# Editing a minibinder against the ATP synthase epsilon chain

A lone glutamate stands out on this site, its negative charge set beside a stretch of leucine and isoleucine side chains on a β-sheet. The target was the epsilon chain of ATP synthase from Gammaproteobacteria, and the binder was a 92-residue miniprotein.

Target sequence: MNFYLDVVSLTKTIFSGFVEKIRVSGSEGELGIYPGHAQLLSILKPGMVYIFHKKDKKEECIYISGGILEVQPSVVSILADVAIHAIDLDRSRILKTKKNAEESIKSNNTKINKDAILLQISKEIAKLRVLEVMDKFK

Starting binder: SLSEDRAFRFDFPRFRVYVFLRMEDGSVRAFLFVYPRDDDDDDPRDRRRRRTLLSFSLQDAEAIEAVVEALLRRGFTKAEVREIFEEIARNL

Backbone model:
């Protein structure tokens, strides 16, 4: 059985199609969404959307910076300000961005600026985790 | 005093609106995903192609005024706009 999934960023649709289930990082823990799941509106943390297809198809993973999960009978929607399919993640650029942010936190003296830099680092770590997961399915 | 992100949905006669509030750098940023509501719900992909995204900081009064004007121009009623911003305020 399956359901229709729509993953949307601020600028474009990242994924649309029928899937067998998804797993996401909710604010209170991991959420598994299956066909016929009860209606739900939930906050997602920065992390991954893990997409399960039919057994004869590759698994897919999408990084999101956080967002909204909405489960309705006809469609499941993920709305995020940033969403990047794992195939479009660039490990070299992620590591560089993380390193630059780590250097910036050493020179920054305000708490607000440090909190923003720490959030950026956590987002880069989440992207690296998505890449690690996808490497296991090659 | 928002310590974590919030999300809520409005089902108005002509629009469905999803609101996402995110704490960023000591301020709160709102993201409004605005979808038209047709009388026919059989093609959710078509509805999504016509969506509008509005994003603004809640500390920026000029941006808030601009968003209010943009919603009114799209055909939201004053009561609907008030309802959106009252719920946002309730969650701060």
């Amino acid at each position: 059985m399956n359901f229709y999934l729509d993953v949307v960023s601020l600028t474009k649709t990242i994924f649309s199609g029928f899937v067998e289930k998804i797993r996401v990082s909710g604010s209170e823990g991991e959420l598994g969404i299956y066909p016929g799941h009860a209606q739900l509106l939930s906050i997602l943390k920065p992390g991954m959307v893990y997409i399960f297809h039919k057994k004869d198809k590759k698994e897919e993973c999408i990084y999101i910076s956080g967002g909204i999960l909405e489960v309705q009978p006809s469609v499941v929607s993920i709305l995020a300000d940033v969403a990047i399919h794992a195939i479009d993640l660039d490990r070299s650029r992620i590591l560089k961005t993380k390193k630059n942010a780590e250097e910036s936190i050493k020179s920054n003296n305000t708490k607000i600026n440090k909190d923003a830099i720490l959030l950026q680092i956590s987002k880069e770590i989440a992207k690296l985790r998505v890449l690690e997961v996808m490497d296991k399915f090659k | 005093s928002l310590s974590e992100d919030r999300a809520f949905r409005f089902d108005f006669p002509r629009f469905r609106v999803y609101v996402f509030l995110r704490m960023e750098d000591g301020s709160v940023r709102a993201f409004l995903f605005v979808y038209p509501r047709d009388d026919d719900d059989d093609d959710p992909r078509d509805r999504r192609r016509r969506r509008t995204l509005l994003s603004f900081s809640l500390q920026d009064a000029e941006a808030i005024e601009a968003v209010v004007e943009a919603l009114l121009r799209r055909g939201f009623t004053k009561a609907e706009v008030r309802e959106i911003f009252e719920e946002i305020a309730r969650n701060l």

All structures and outcomes here were computed rather than measured, with each edit's effect inferred from how well the chains were predicted to fit together.

The glutamate was the target's Glu70, which the binder met with Arg9 and Tyr18. The binder's Ala7, Phe20, Phe31 and Phe33 covered a surface including the target's Leu10, Ile43, Ile68 and Leu79, while its Arg22 and Arg48 paired with the target's Asp81 and Asp6, respectively. Each mutant was compared with the reference, the best design up to that point.

## F20H

F20H ranked lower than the starting design. The binder's Phe20, on its second strand, had rested against the target's Gly67 and Ile68, whereas the histidine mutant could not be placed reliably. A glycine leaves backbone open for a flat ring to cover, and the smaller, more polar imidazole probably made a poorer lid.

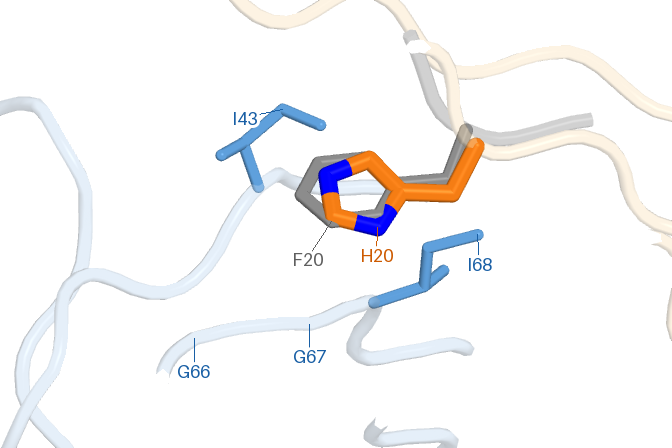
F20H beside the target's Ile43, Gly66, Gly67 and Ile68, with the old side chain in gray, the new one in orange and target residues in blue. In every panel, a dashed line is a polar contact in that particular model; only those that persist from model to model count as bonds in the text.

## D25K

D25K left the ranking essentially unchanged and was not kept. The binder's Asp25, in a loop, had only grazed the target's Ile112 and Ala116. Lysine lay more fully against Ala116 but found no charged partner, which may be why reversing the charge mattered so little.

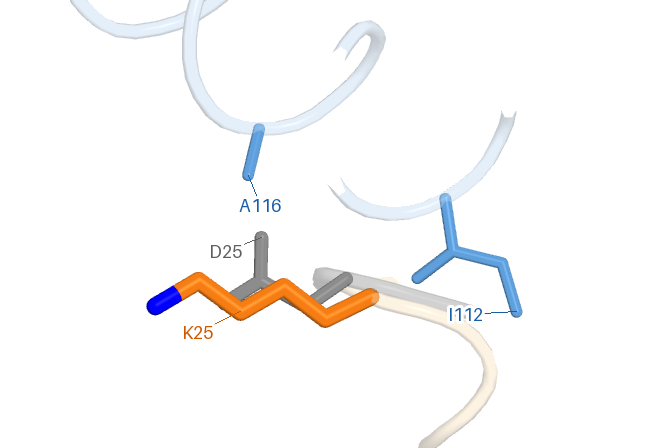
D25K near the target's Ile112 and Ala116.

## R22K and F33W

The calculation favored R22K with F33W, and this mutant became the reference. On the binder's third strand, Trp33 kept phenylalanine's contact with the target's Leu79 and extended to Ala80. On the second, Lys22 preserved the salt bridge to Asp81, giving up arginine's hydrogen bond to the Ser65 backbone and its proximity to the positive Lys123. Wider aromatic coverage or reduced repulsion could each have helped, but the edits were not separated.

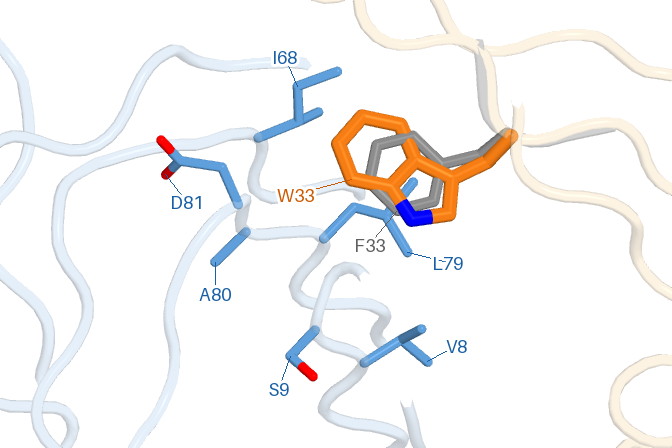
F33W among the target's Val8, Ile68, Leu79 and Ala80, with the old binder laid onto the new pose.

## Y35A and R82I

Together, Y35A and R82I were predicted to destabilize the complex, and both were dropped. Alanine lost the light touch of the third-strand Tyr35 on the target's Val8 and Leu79. The binder's helical Arg82 had brushed Met134 and Lys138, whereas isoleucine settled against Ile125, Leu128 and Arg129. The binder moved, picking up the target's Ile117 and Gln120 while its Arg51 let go of Thr13. The added hydrophobic contact evidently did not make up for the other changes.

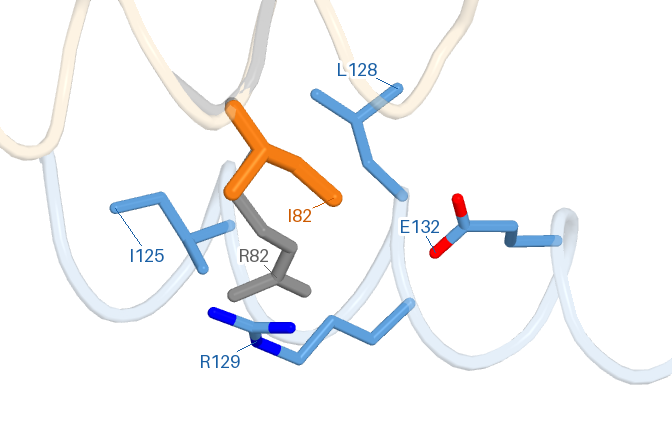
R82I with the target's Ile125, Leu128, Arg129 and Glu132, the old binder laid onto the new pose.

## F20Y

F20Y ranked higher and was carried forward. Tyrosine retained the ring's contacts with the target's Gly66, Gly67 and Ile68, reached Ile43, and hydrogen-bonded to the Gly67 backbone. The binder's Trp33 also gained a hydrogen bond to the backbone of Leu10. Unlike histidine, tyrosine adds a polar group while keeping the full six-membered ring, which plausibly suits a patch that mixes exposed backbone with isoleucines.

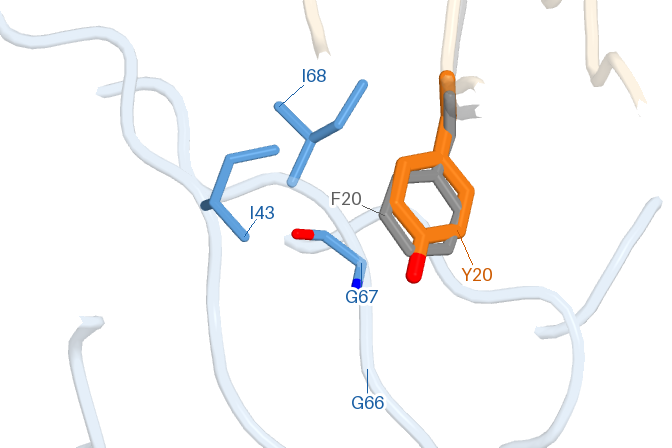
F20Y against the target's Ile43, Gly66, Gly67 and Ile68.

## Y35M

Y35M was strongly disfavored, so the reference stood. The binder's Tyr35 had only skimmed the target's Leu79, and methionine made no lasting contact. Yet the binder repositioned, separating its Tyr20 from Ile43 and Arg48 from Asp6, and breaking the hydrogen bond from Trp33 to Leu10. So slight a direct contact hardly explains the penalty; the tyrosine may have braced neighboring binder side chains.

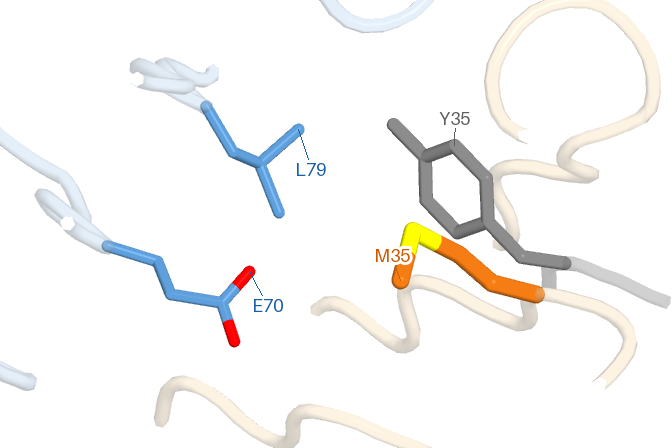
Y35M near the target's Glu70 and Leu79.

## D5F

D5F ranked far below the reference and was discarded. In a loop near the binder's N terminus, phenylalanine turned aspartate's marginal contact with the target's Ile43 into a fuller one. However, the binder's Tyr20 lost Ile43, and Trp33 lost its hydrogen bond to Leu10. The new ring may have competed for a surface that the tyrosine already served.

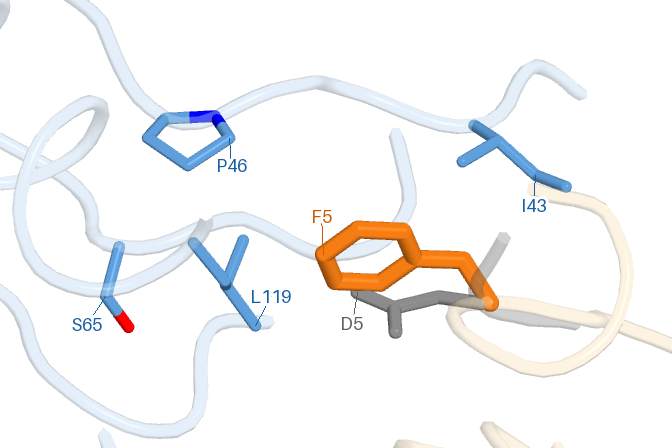
D5F with the target's Ile43, Pro46, Ser65 and Leu119.

## L53T and R90A

L53T and R90A were jointly predicted to stabilize the complex, giving a new reference. On the binder's fourth strand, Leu53 had touched the target's Leu10 and Thr11; threonine stayed against Leu10 and hydrogen-bonded to its backbone. Position 90, in the binder's last helix, had no persistent target contact in either form.

As the binder adjusted, its Trp33 exchanged a hydrogen bond for packing against Leu10, Arg51 lost a salt bridge to Asp6, and Glu24 paired with Lys123 while approaching the similarly charged Asp81. A small hydroxyl side chain suits a loop with free backbone groups, although R90A may have contributed indirectly.

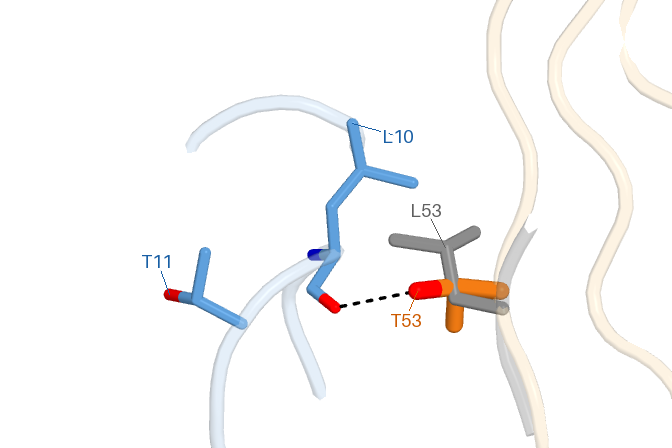
L53T beside the target's Leu10 and Thr11.

## R51S and S55L

The calculation strongly disfavored R51S with S55L, and neither was retained. From a binder loop, Arg51 had lain along the target's Val8 and hydrogen-bonded to Thr13; the much shorter serine held neither. Leu55, on the fourth strand, engaged Leu10 more than serine had, but the binder slid and its Glu24 left both Lys123 and Asp81. Either the lost reach or the added bulk could have been responsible.

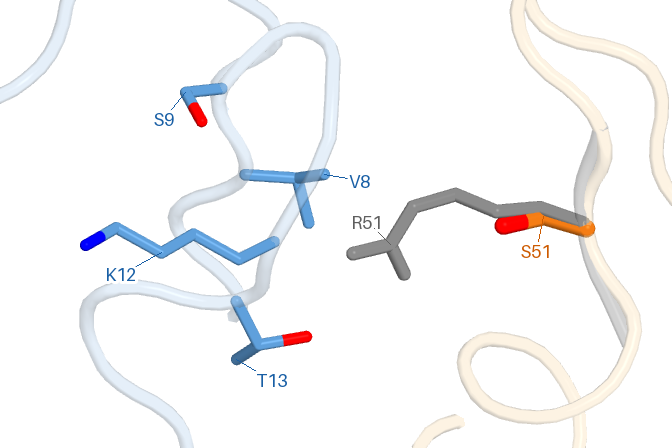
R51S near the target's Val8, Ser9, Lys12 and Thr13.

## Y18R, Y20F and K22L

The combination of Y18R, Y20F and K22L ranked much lower, with no dependable binding arrangement, and was set aside. These second-strand residues had linked the binder to the target's Glu70 and Leu79 (Tyr18), the patch around Gly67 (Tyr20), and Asp81 and Ser65 (Lys22). Arginine could in principle have paired with Glu70, but losing a ring, a hydroxyl and a salt bridge at once was probably too much.

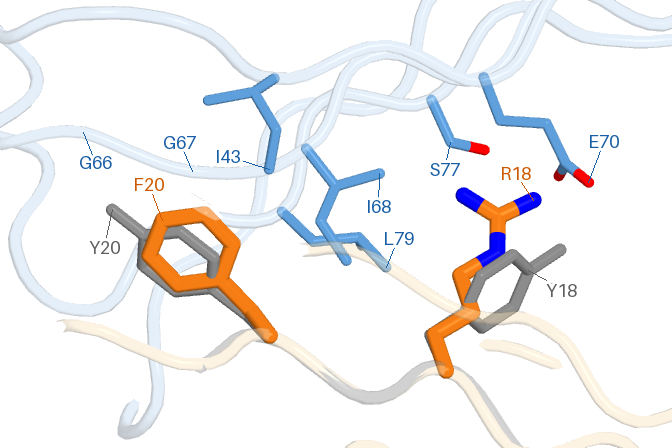
Y20F and Y18R laid onto the earlier design's pose, with the target's Ile43, Gly67, Ile68, Glu70 and Leu79.

## R6K, A89E and N91S

The mutant carrying R6K, A89E and N91S was favored and took over as the reference. Lys6, on the binder's first strand, grazed the target's Ile43 just as arginine had, and the helical positions 89 and 91 remained without steady contacts. The binder's Glu24 even lost its salt bridge to Lys123. The contacts did not explain this gain.

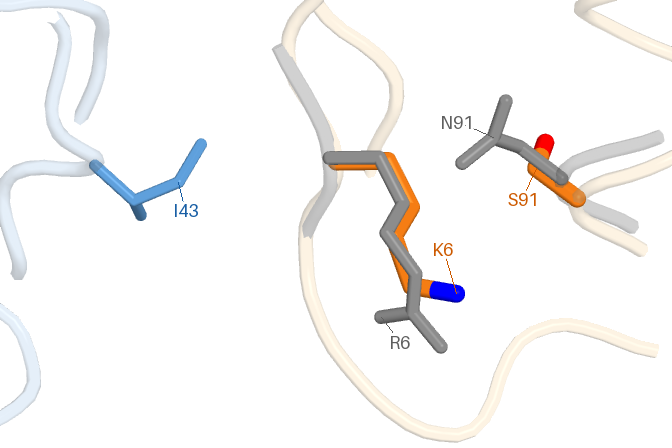
R6K and N91S, shown with the target's Ile43.

## R9H

R9H was predicted to destabilize the complex and was not adopted. Arg9, on the binder's first strand, had formed a salt bridge with the target's Glu70, while the shorter, mostly neutral histidine merely brushed Leu41. The binder's Arg16 took up Glu70 and Arg48 paired with Asp6, but these were apparently inadequate substitutes for a long positive side chain at position 9.

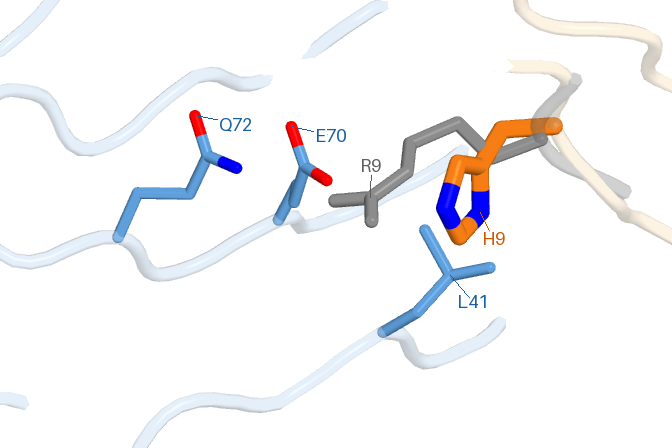
R9H near the target's Leu41, Glu70 and Gln72.

## F31L and T53S

F31L with T53S ranked level with the reference, which stayed in place. Leu31, on the binder's third strand, touched the target's Leu10 and Asp81 as phenylalanine had, and Ser53 reproduced threonine's contact and hydrogen bond with Leu10. The binder's Trp33 gained a bond to the Ser9 backbone, while Tyr20 lost its bond to Gly67. Neither the ring at 31 nor the methyl at 53 appeared essential.

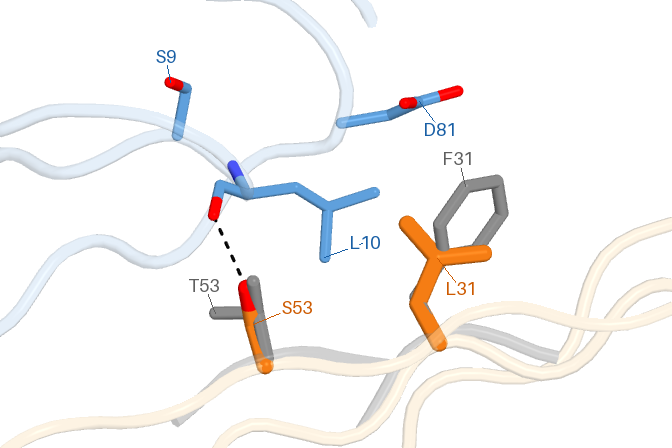
F31L and T53S around the target's Ser9, Leu10 and Asp81.

## Y18N, Y20V and W33R

Y18N, Y20V and W33R together were heavily disfavored and went no further. The prediction could no longer dock the binder with confidence. The three original rings had spanned the target's Leu10, Ile43, Ile68 and Leu79, and two shorter side chains and a charged one presumably could not cover that nonpolar surface. Their individual costs remained unknown.

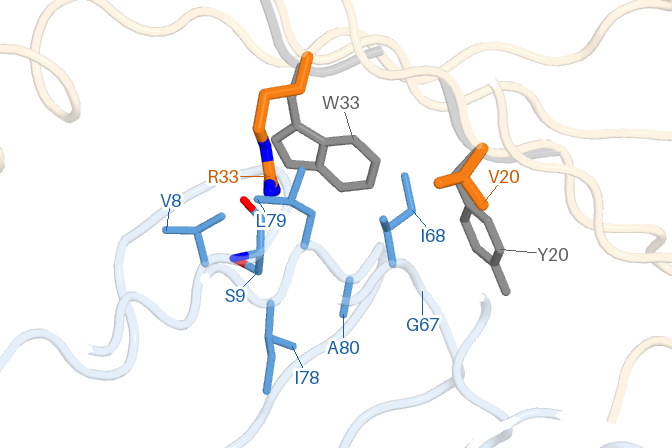
Y20V and W33R laid onto the earlier design's pose, with the target's Val8, Gly67, Ile68, Leu79 and Ala80.

## Y20R, Y35A and R51F

Y20R, Y35A and R51F ranked far lower as a set, leaving the reference unchanged. The binder's Arg20 still lay across the target's Gly66 to Ile68 and added a salt bridge to Asp81, but lost Ile43 and the Gly67 hydrogen bond. Ala35 gave up tyrosine's faint contacts, and Phe51 kept Val8 while trading Thr13 for Leu79. New contacts elsewhere, including the binder's Trp33 with Ile68, did not compensate. No single edit could be blamed, though Y35M had already shown position 35 to be sensitive.

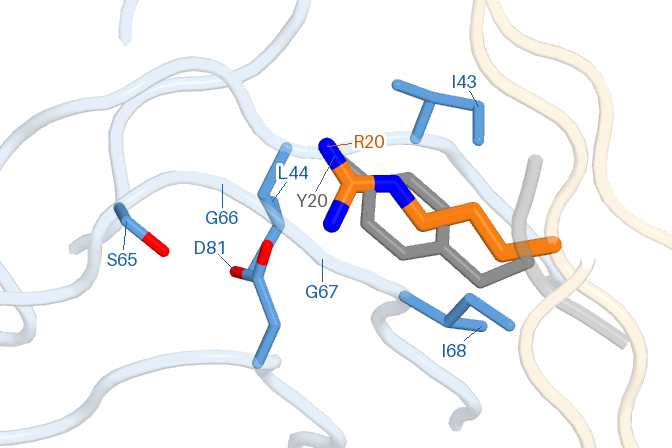
Y20R with the target's Ile43, Gly66, Gly67, Ile68 and Asp81.

## V19M

The calculation was indifferent to V19M, and valine was retained. Both side chains made only glancing contact with the target's Ile68, though the binder's Trp33 gained a hydrogen bond to the Ser9 backbone. Because side chains alternate along a strand, position 19 probably faced away from the surface engaged by Tyr18 and Tyr20.

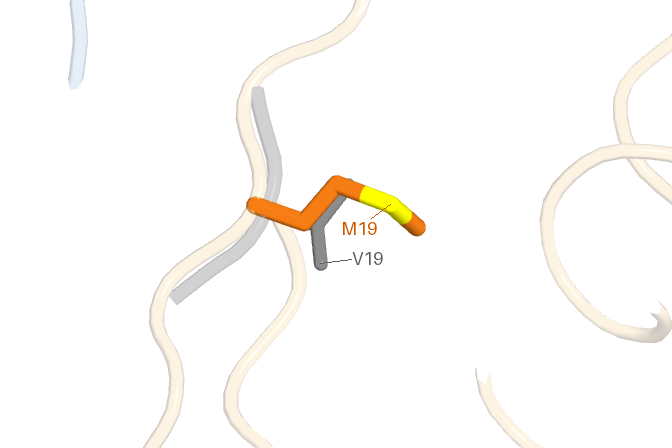
V19M, with no target residue close enough to be drawn.

## F31N and R45L

F31N with R45L ranked about the same and did not replace the reference. The binder's Asn31 kept the target's Leu10 but lost Asp81, and Leu45, in the first helix, leaned on Tyr4 as arginine had. Once more the binder's Trp33 bonded to Ser9 and Tyr20 lost its Gly67 hydrogen bond, while Glu24 moved away from Asp81. Both edited positions seemed tolerant of quite different chemistry.

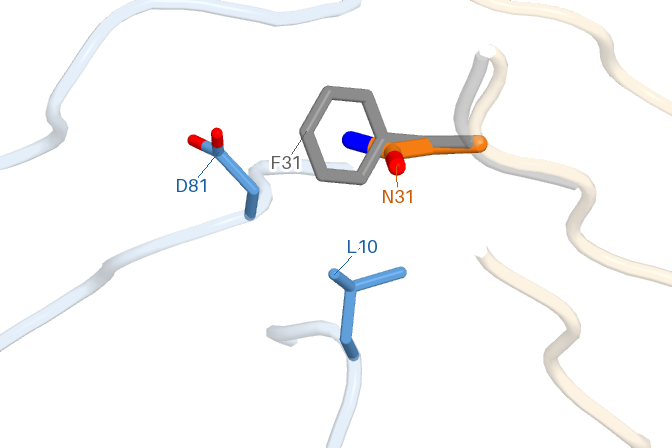
F31N beside the target's Leu10 and Asp81.

## What this target wants from a binder

The best design was the R6K, A89E and N91S mutant, which also inherited F20Y, R22K, F33W, L53T and R90A. It ranked far above the start, with a confidently predicted interface.

Final binder: SLSEDKAFRFDFPRFRVYVYLKMEDGSVRAFLWVYPRDDDDDDPRDRRRRRTTLSFSLQDAEAIEAVVEALLRRGFTKAEVREIFEEIEASL

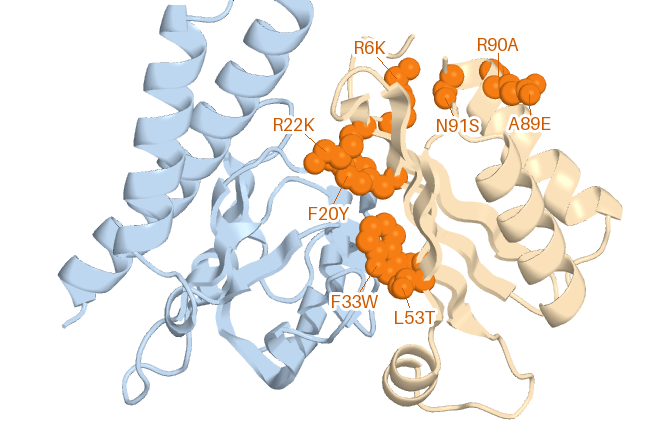
The final complex, with the target in pale blue, the binder in pale orange and side chains that differ from the start as orange spheres.

The predictions favored an aromatic center on the binder's sheet. Tyrosine at 20, over the target's Ile43 and Gly66 to Ile68, was the clearest single gain, although its hydrogen bond could lapse without evident cost. Tyr18 against Glu70 and Leu79, and Trp33 across Leu10, Leu79 and Ala80, completed that center but were only edited in combinations.

Around it, the favored design offered positive side chains to the target's acids, with Arg9 and Arg48 at Glu70 and Lys22 at Asp81. Its Arg51 reached Val8 and Thr13, and a small hydroxyl side chain at 53 met the Leu10 backbone. Binder positions 19, 25, 31 and 45 accepted the substitutions tried.

The predictions argued against stripping out the central rings, putting histidine at 9 or 20, placing a bulky ring at 5, or replacing Tyr35 despite its slight contact. Extra hydrophobic contact at the margins brought no predicted benefit in mutants that also disturbed the existing interface.